Residue replacements in a minibinder directed at FliT

The target was the flagellar protein FliT from Paenibacillus.

Target sequence: MNEVNPYVSQLVYLTKDIVERLDRVEYEELALFSDKREDIVHKIEALKTHLSSENKLELRNLCQFDQAILSRMNHLKQEAGDWLLRQGTIKVQKSAYQADYAPESMFFDSKK

Starting minibinder sequence: MSKKAFKKLLKRIAALKADSDDHDDDDDDDDDAKKMLQEMVFIVVDYFEYRLKYIISSLIRLI

Modelled complex:
Amino acid sequence: MNEVNPYVSQLVYLTKDIVERLDRVEYEELALFSDKREDIVHKIEALKTHLSSENKLELRNLCQFDQAILSRMNHLKQEAGDWLLRQGTIKVQKSAYQADYAPESMFFDSKK
Amino acid sequence: MSKKAFKKLLKRIAALKADSDDHDDDDDDDDDAKKMLQEMVFIVVDYFEYRLKYIISSLIRLI
């Protein structure tokens, strides 16, 4: 019995679907994708002894798409981060009149 | 982060985007709202990037 096949098929479908639309996908859909993928992978992990050679090949082929998905996530993160840094850069330029150049030197705080 | 806490965060982000829908951003209050929105987007994407990397590692171990 190959109980794992439906889960592998679901993962393949989910991954190819988002990859086809990746440049139109925003953070909400990426978050939903990540959540769905995690659930499916946990089910596959629970059935890992049932993975056939063909299942493993399918999963291996999916890994090529993971880098594109990570790149999209990183791009969206950098866009938000760049906007925030520009706001901080504007603050730093204003603060230069007052010699305040590193307000977050408190980053030595290990709570992060 | 729990799934429920994450959904609350997404709902809050959507509300902030709706508030900024038709604004000029010259007001200081508008700048704070845009900053909060971008900080929340960054946190959400960073969190899911981390989780996706974890899941990719798990998949690699399966193959």

All structures and outcomes described here were computed by a predictive model, and binding was never measured.

The first candidate carried Q38L in the binder's second helix. The starting design could not be placed reliably on FliT, so Gln38 had no assignable partners. Predicted binding was unchanged. Leu38 left the placement uncertain, and the starting design remained the running best.

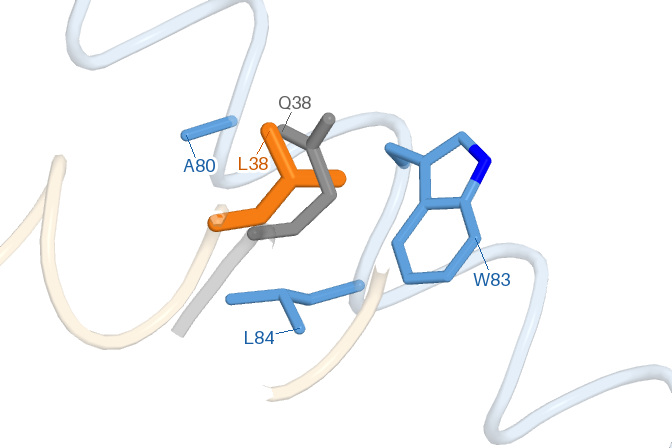
Q38L near target Ala80, Trp83 and Leu84, with the old side chain in gray, the new one in orange and target residues in blue. Each close-up shows one of several predicted models, with close polar atoms joined by dashes; the discussion ignores those that don't recur across predictions.

V44A+I63T replaced a valine in the second helix and the binder's terminal isoleucine, neither with known contacts. The candidate ranked level with the start. Trimming these hydrophobic side chains did not yield a dependable pose.

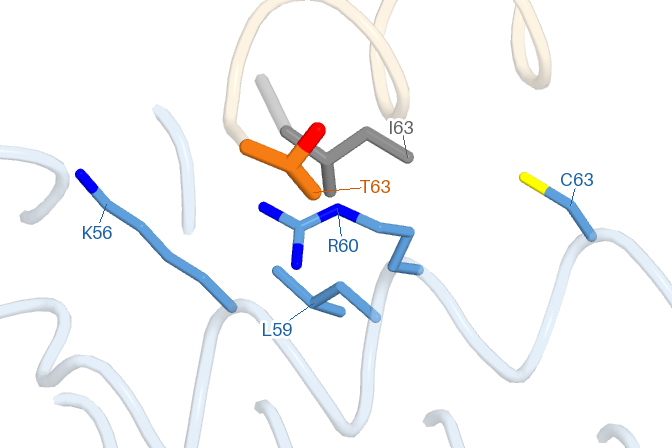
I63T with target Lys56, Leu59, Arg60 and Cys63.

K3N removed a positive charge from the first helix, where Lys3 had no established partner. It was expected neither to help nor to hurt, and the binder's position stayed unresolved.

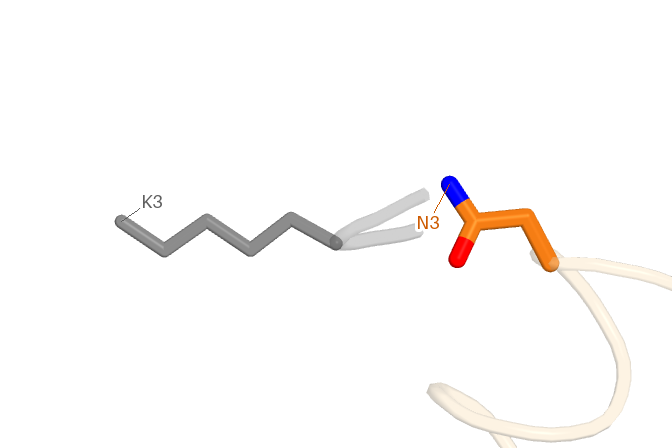
K3N, with the old binder superimposed on the new pose and no target residue near enough to draw.

D31Q+V44A altered two second-helix residues whose contacts were likewise unknown. Again the ranking did not move. Removing an acid while shortening Val44 produced no credible complex.

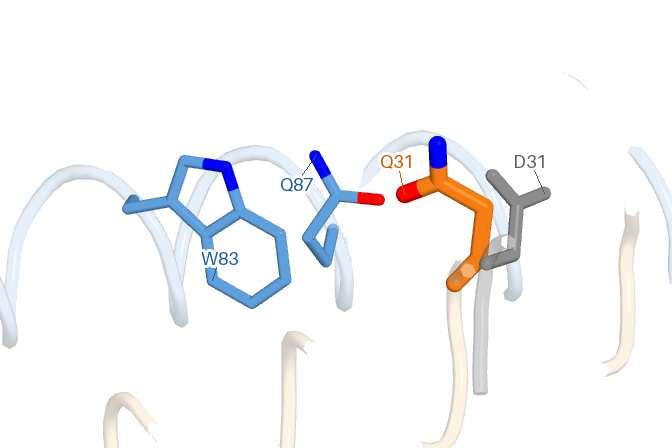
D31Q with target Trp83 and Gln87.

K35E+I55T reversed a charge early in the second helix and introduced a hydroxyl group farther along it, at positions with no defined contacts. This candidate outperformed the start in silico and became the running best. A defined pose emerged, with binder Glu35 lying against target Trp83 and Leu84 and forming a salt bridge with Lys91. Binder Thr55 hydrogen-bonded to target Arg37 and rested against Glu38. Complementary polar groups at distant points plausibly fixed the helix in place, although the two contributions could not be separated.

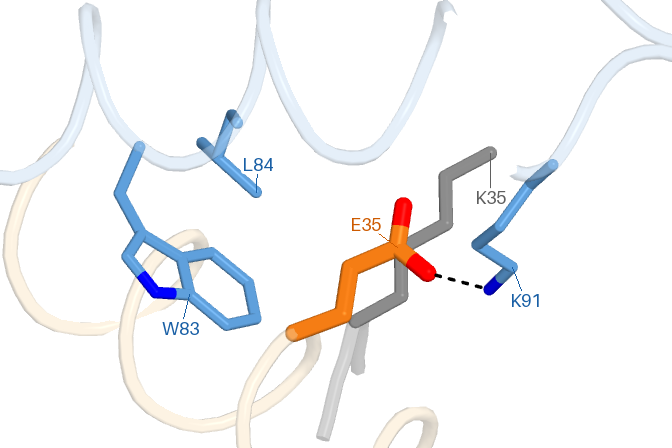
K35E with target Trp83, Leu84 and Lys91.

In D46L+L62M, the replaced Asp46 had formed a salt bridge with target Lys77, and Leu62 had contacted target Glu45, Lys48 and Leu51. Predicted binding was about the same, and the pair was not kept. Leu46 still lay against Lys77 without the charge pairing, Met62 additionally reached target Ile44, and binder Phe6 left target Ala31. The gains and losses may have been minor or may have cancelled.

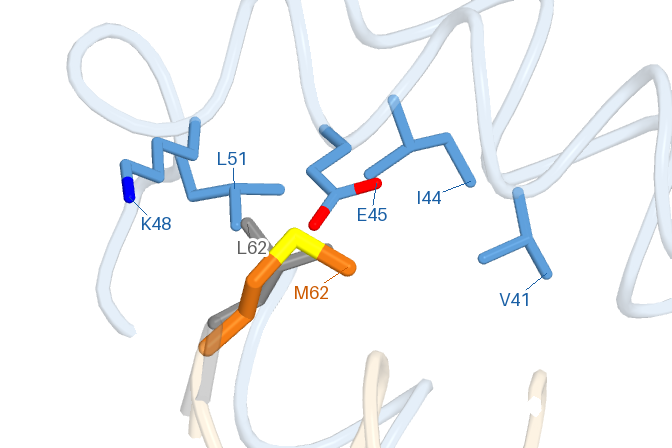
L62M with target Val41, Ile44, Glu45, Lys48 and Leu51.

S58E+L62N replaced Leu62 together with Ser58, which had hydrogen-bonded to target Glu45. The candidate ranked worse and was discarded. The binder could no longer be positioned reliably. Glu58 would have put a negative charge beside Glu45, and Asn62 offered less nonpolar surface, so either could have been responsible.

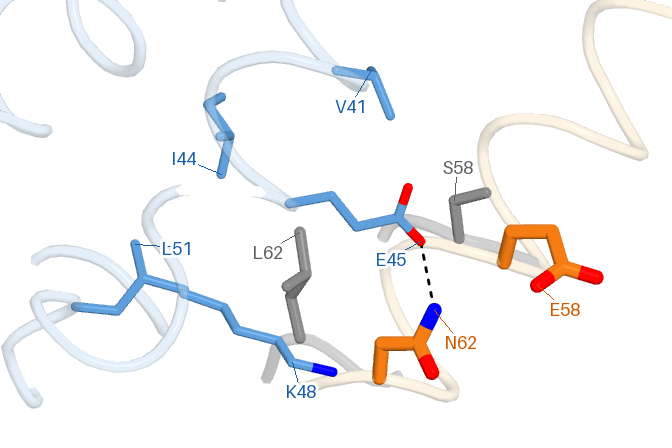
S58E+L62N with target Val41, Ile44, Glu45, Lys48 and Leu51.

V44Q+I56T changed Val44, which had only grazed target Tyr27 and Ala31, and Ile56, which had rested on target Asp66. Predicted binding was improved, making this the running best. In a shifted pose, Gln44 lay against Tyr27, and Thr56 hydrogen-bonded to target Arg37 and Asp66. Binder Glu49 also reached target Leu70, and binder Arg51 engaged target Ser34, while the first helix lost its contacts with target Ala31 and Asp35. Glutamine's longer reach and a hydroxyl between charged neighbors were both plausible benefits.

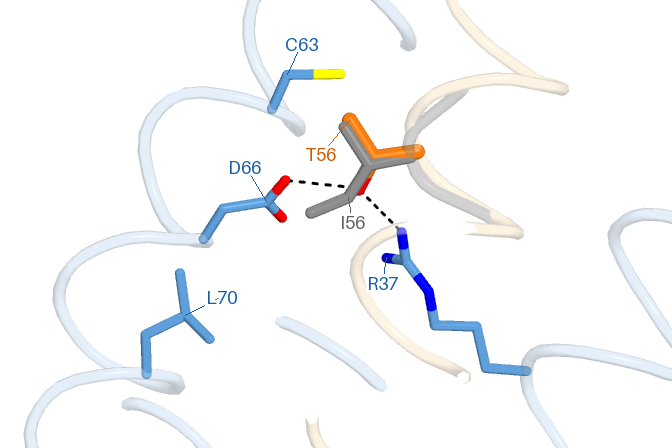
I56T with target Arg37, Cys63, Asp66 and Leu70.

The next candidate was F48H+L59F+I63Y. Binder Phe48 had contacted target Tyr27, Leu30, Ala31 and Met73; binder Leu59, target Leu11, Val41 and Leu59; and binder Ile63, target Lys56, Leu59 and Arg60. The combination underperformed in silico and was dropped. His48 hydrogen-bonded to Tyr27 and Ser34 but lost Leu30 and Met73, Phe59 kept the same partners, and Tyr63 lost target Leu59. The pose moved, adding contacts with target Cys63 and Asp66 but breaking the salt bridge from binder Glu49 to target Lys77 and loosening binder Leu62. The new hydrogen bonds apparently did not repay these losses.

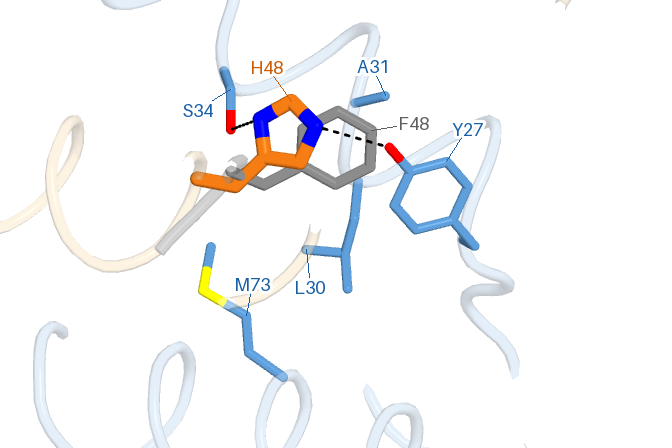
F48H with target Tyr27, Leu30, Ala31, Ser34 and Met73.

E35R+Q44T replaced Glu35, by then touching target Trp83 and hydrogen-bonded to Thr89, and Gln44, the partner of target Tyr27. The pair was expected to hurt and was not retained. As the pose shifted, Arg35 kept Trp83 but lost the hydrogen bond, and Thr44 made no consistent contact. Threonine was probably too short, and arginine may have been poorly suited to the neighborhood of target Lys91.

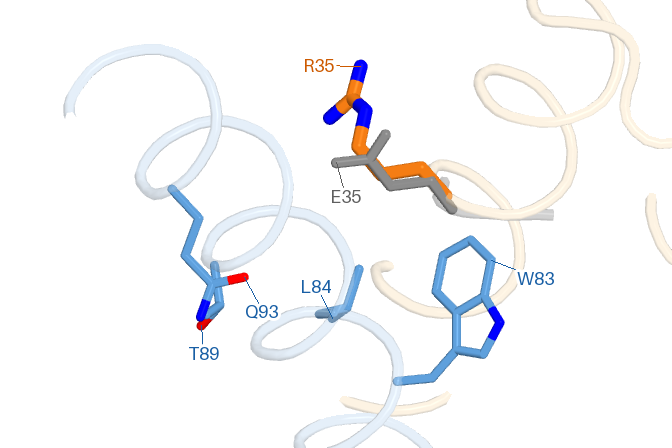
E35R with target Trp83, Leu84, Thr89 and Gln93.

E49M stood alone, replacing a glutamate that had lain against target Leu70 and Met73 and formed a salt bridge with Lys77. It ranked better and was carried forward. The pose adjusted, and Met49 contacted Leu70, Met73 and Asn74. Since nothing else was replaced, the gain belonged to this position. A flexible nonpolar side chain probably suited the hydrophobic patch better than a carboxylate, even at the cost of the salt bridge.

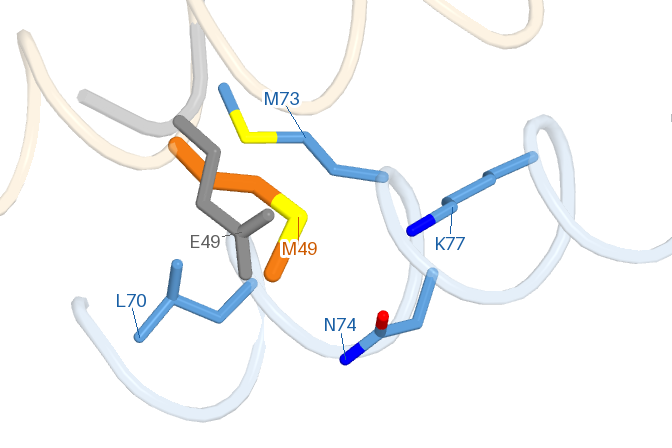
E49M with target Leu70, Met73, Asn74 and Lys77.

K3M+F48M replaced Lys3, which had no stable partner, and Phe48, still against target Tyr27, Leu30, Ala31 and Met73. The pair was expected to help and entered the running best. Met3 touched target Glu28, and Met48 kept the phenylalanine's partners while adding Ser34, although binder Arg51 lost its hydrogen bond to the Ser34 backbone. Unlike histidine, methionine preserved the contacts with Leu30 and Met73, which may have mattered, but its effect was not isolated from that of Met3.

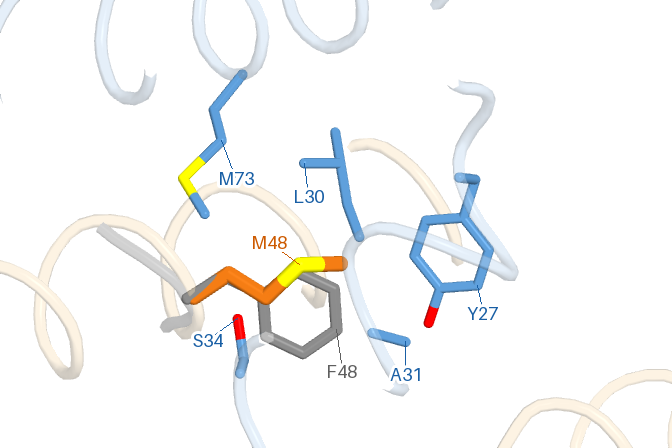
F48M with target Tyr27, Leu30, Ala31, Ser34 and Met73.

V45L+I60N+L62T involved three second-helix residues. Val45 had contacted target Tyr27, Met73 and Lys77, Ile60 had brushed Cys63, and Leu62 had covered Ile44, Glu45, Lys48 and Leu51. Predicted binding was improved, and all three replacements were kept. Leu45 extended to target Leu76, Asn60 remained marginal, and Thr62 retained only Lys48. Binder Leu52 gained target Asp66, whereas binder Val41 lost target Ala80 and binder Leu59 lost target Leu11 and Leu59. Fuller packing at position 45 was a plausible but untested explanation.

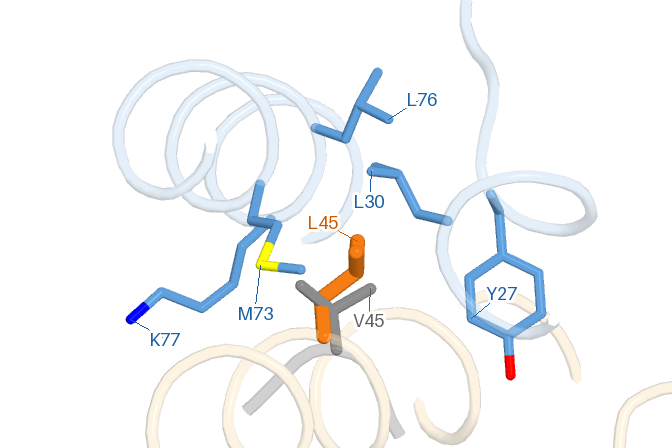
V45L with target Tyr27, Leu30, Met73, Leu76 and Lys77.

F6L+K7R changed two first-helix residues that had no lasting contact with FliT. The candidate ranked no better or worse and was set aside. Leu6 reached target Tyr27 and Arg7 formed a salt bridge with target Glu28, but these probably peripheral contacts brought no evident benefit.

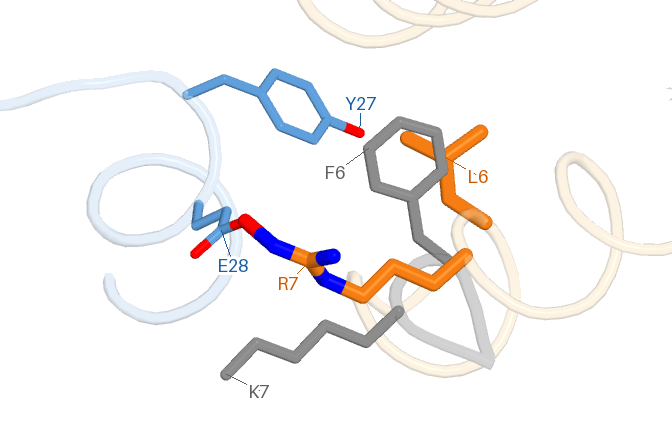
F6L+K7R with target Tyr27 and Glu28.

S2R+R51K replaced Ser2, an unengaged residue ahead of the first helix, and Arg51, which had hydrogen-bonded to target Ser34 and formed salt bridges with Asp35 and Glu38. Predicted binding was unchanged, as was the running best. Arg2 only skimmed Asp35, and Lys51 reproduced the polar interactions of Arg51. Either basic side chain therefore seemed adequate at this acidic patch.

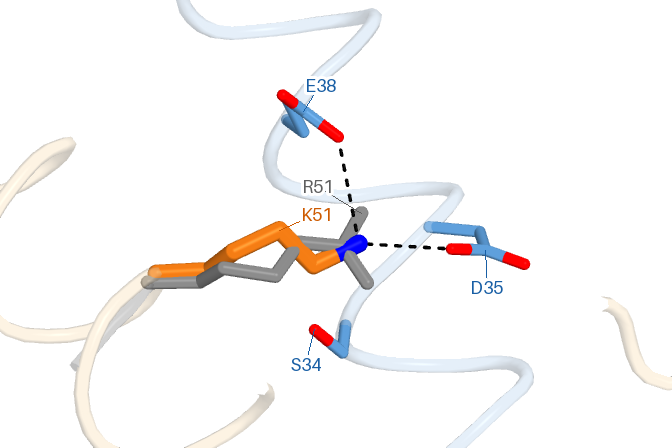
R51K with target Ser34, Asp35 and Glu38.

In D28S+I43V, Asp28 had been paired with target Lys94, while Ile43 had lacked a regular partner. The candidate matched the running best in silico and was not adopted. Neither new residue engaged FliT consistently, which suggested that the Lys94 salt bridge was dispensable.

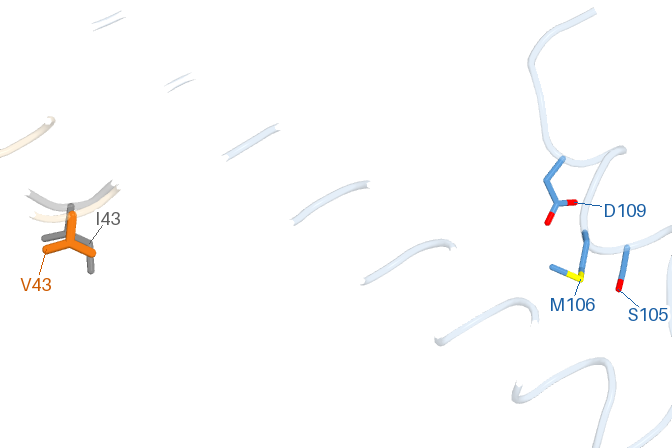
I43V with target Ser105, Met106 and Asp109.

L45M+L52V replaced two leucines. Leu45 had contacted target Tyr27, Met73, Leu76 and Lys77, and Leu52 had sat among target Phe33, Arg37, Asp66, Ile69 and Leu70. The candidate ranked far worse and was rejected. Met45 kept the same partners, and binder Met3 moved from target Glu28 to Asp35. Val52 retained a backbone hydrogen bond to Arg37, but its side chain touched only Leu70 and Met73. An underfilled pocket at position 52 was the likelier cause, although a cost from Met45 could not be excluded.

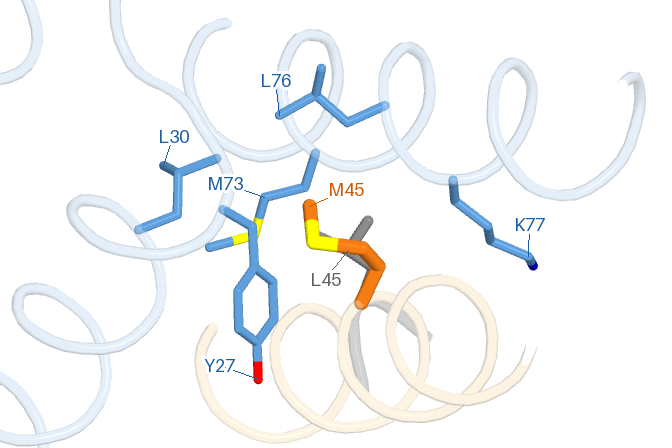
L45M with target Tyr27, Leu30, Met73, Leu76 and Lys77.

Q38E+T62A replaced Gln38, which had lain against target Ala80, Trp83 and Leu84, and Thr62, which had touched target Lys48. No effect on binding was predicted, and the pair was not kept. Both new residues preserved these contacts, implying some tolerance of charge at position 38 and of a small side chain at 62.

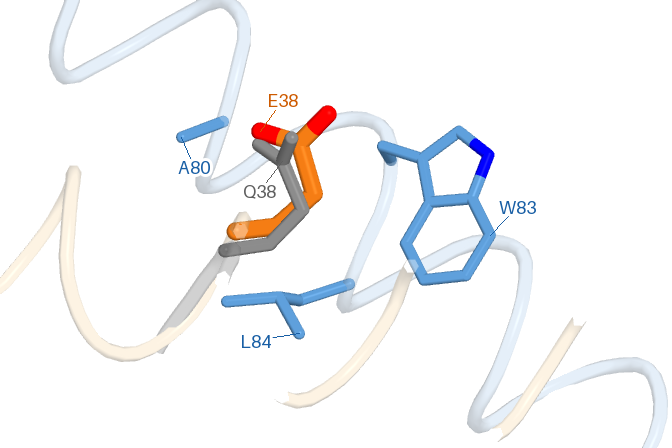
Q38E with target Ala80, Trp83 and Leu84.

L45Q+R51T replaced Leu45, the partner of target Tyr27, Met73, Leu76 and Lys77, along with Arg51, the partner of target Ser34, Asp35 and Glu38. Predicted binding was greatly reduced, and the candidate was discarded. No trustworthy pose remained. Glutamine would have brought a polar amide into a largely hydrophobic site, and threonine could not have formed the salt bridges, but the two effects were inseparable.

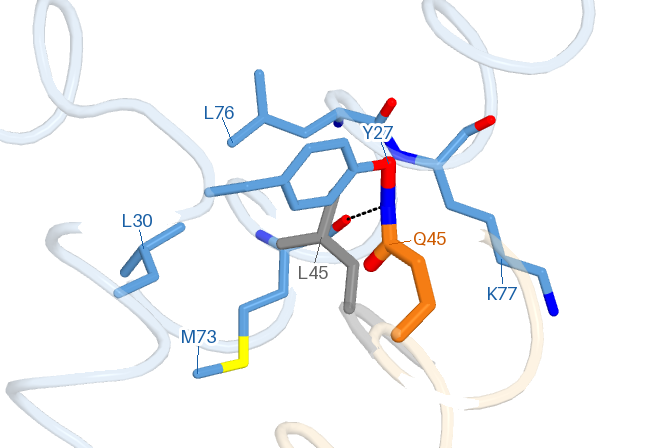
L45Q with target Tyr27, Leu30, Met73, Leu76 and Lys77.

The best design overall was the one obtained with V45L+I60N+L62T, which also carried K3M+K35E+V44Q+F48M+E49M+I55T+I56T. It ranked far better than the start, and its interface was predicted with confidence.

Final sequence: MSMKAFKKLLKRIAALKADSDDHDDDDDDDDDAKEMLQEMVFIQLDYMMYRLKYTTSSLNRTI

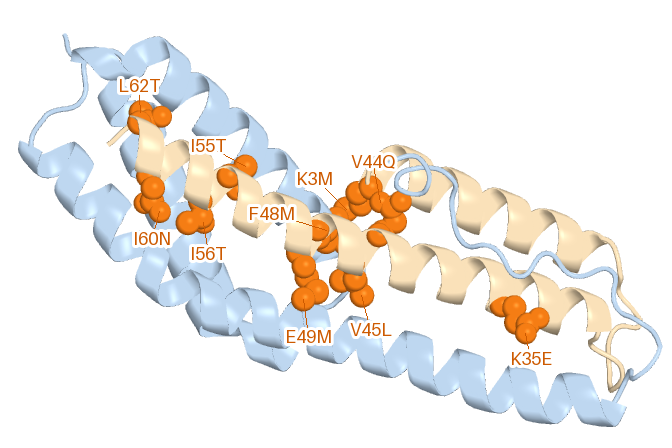
The final complex, with FliT in pale blue, the binder in pale orange and side chains that differ from the start as orange spheres.

The predictions favored an interface carried by the binder's second helix, with a nonpolar center of Leu45, Met48, Met49 and Leu52 against target Tyr27, Leu30, Phe33, Ile69, Leu70, Met73 and Leu76. Only the preference for methionine over glutamate at position 49 was shown in isolation. Around this center they favored polar residues matched to their neighbors: a basic residue at 51 for target Asp35 and Glu38, threonines at 55 and 56 for target Arg37 and Asp66, serine at 58 for target Glu45, glutamate at 35 near target Lys91, and glutamine at 44 to reach target Tyr27.

The predictions disfavored combinations that made position 45 or 48 polar, shortened 52, removed the charge at 51, put an acid at 58 or made 35 basic. Extra first-helix contacts at positions 6 and 7 offered no predicted gain, and the salt bridges from binder Asp28 and Asp46 appeared expendable.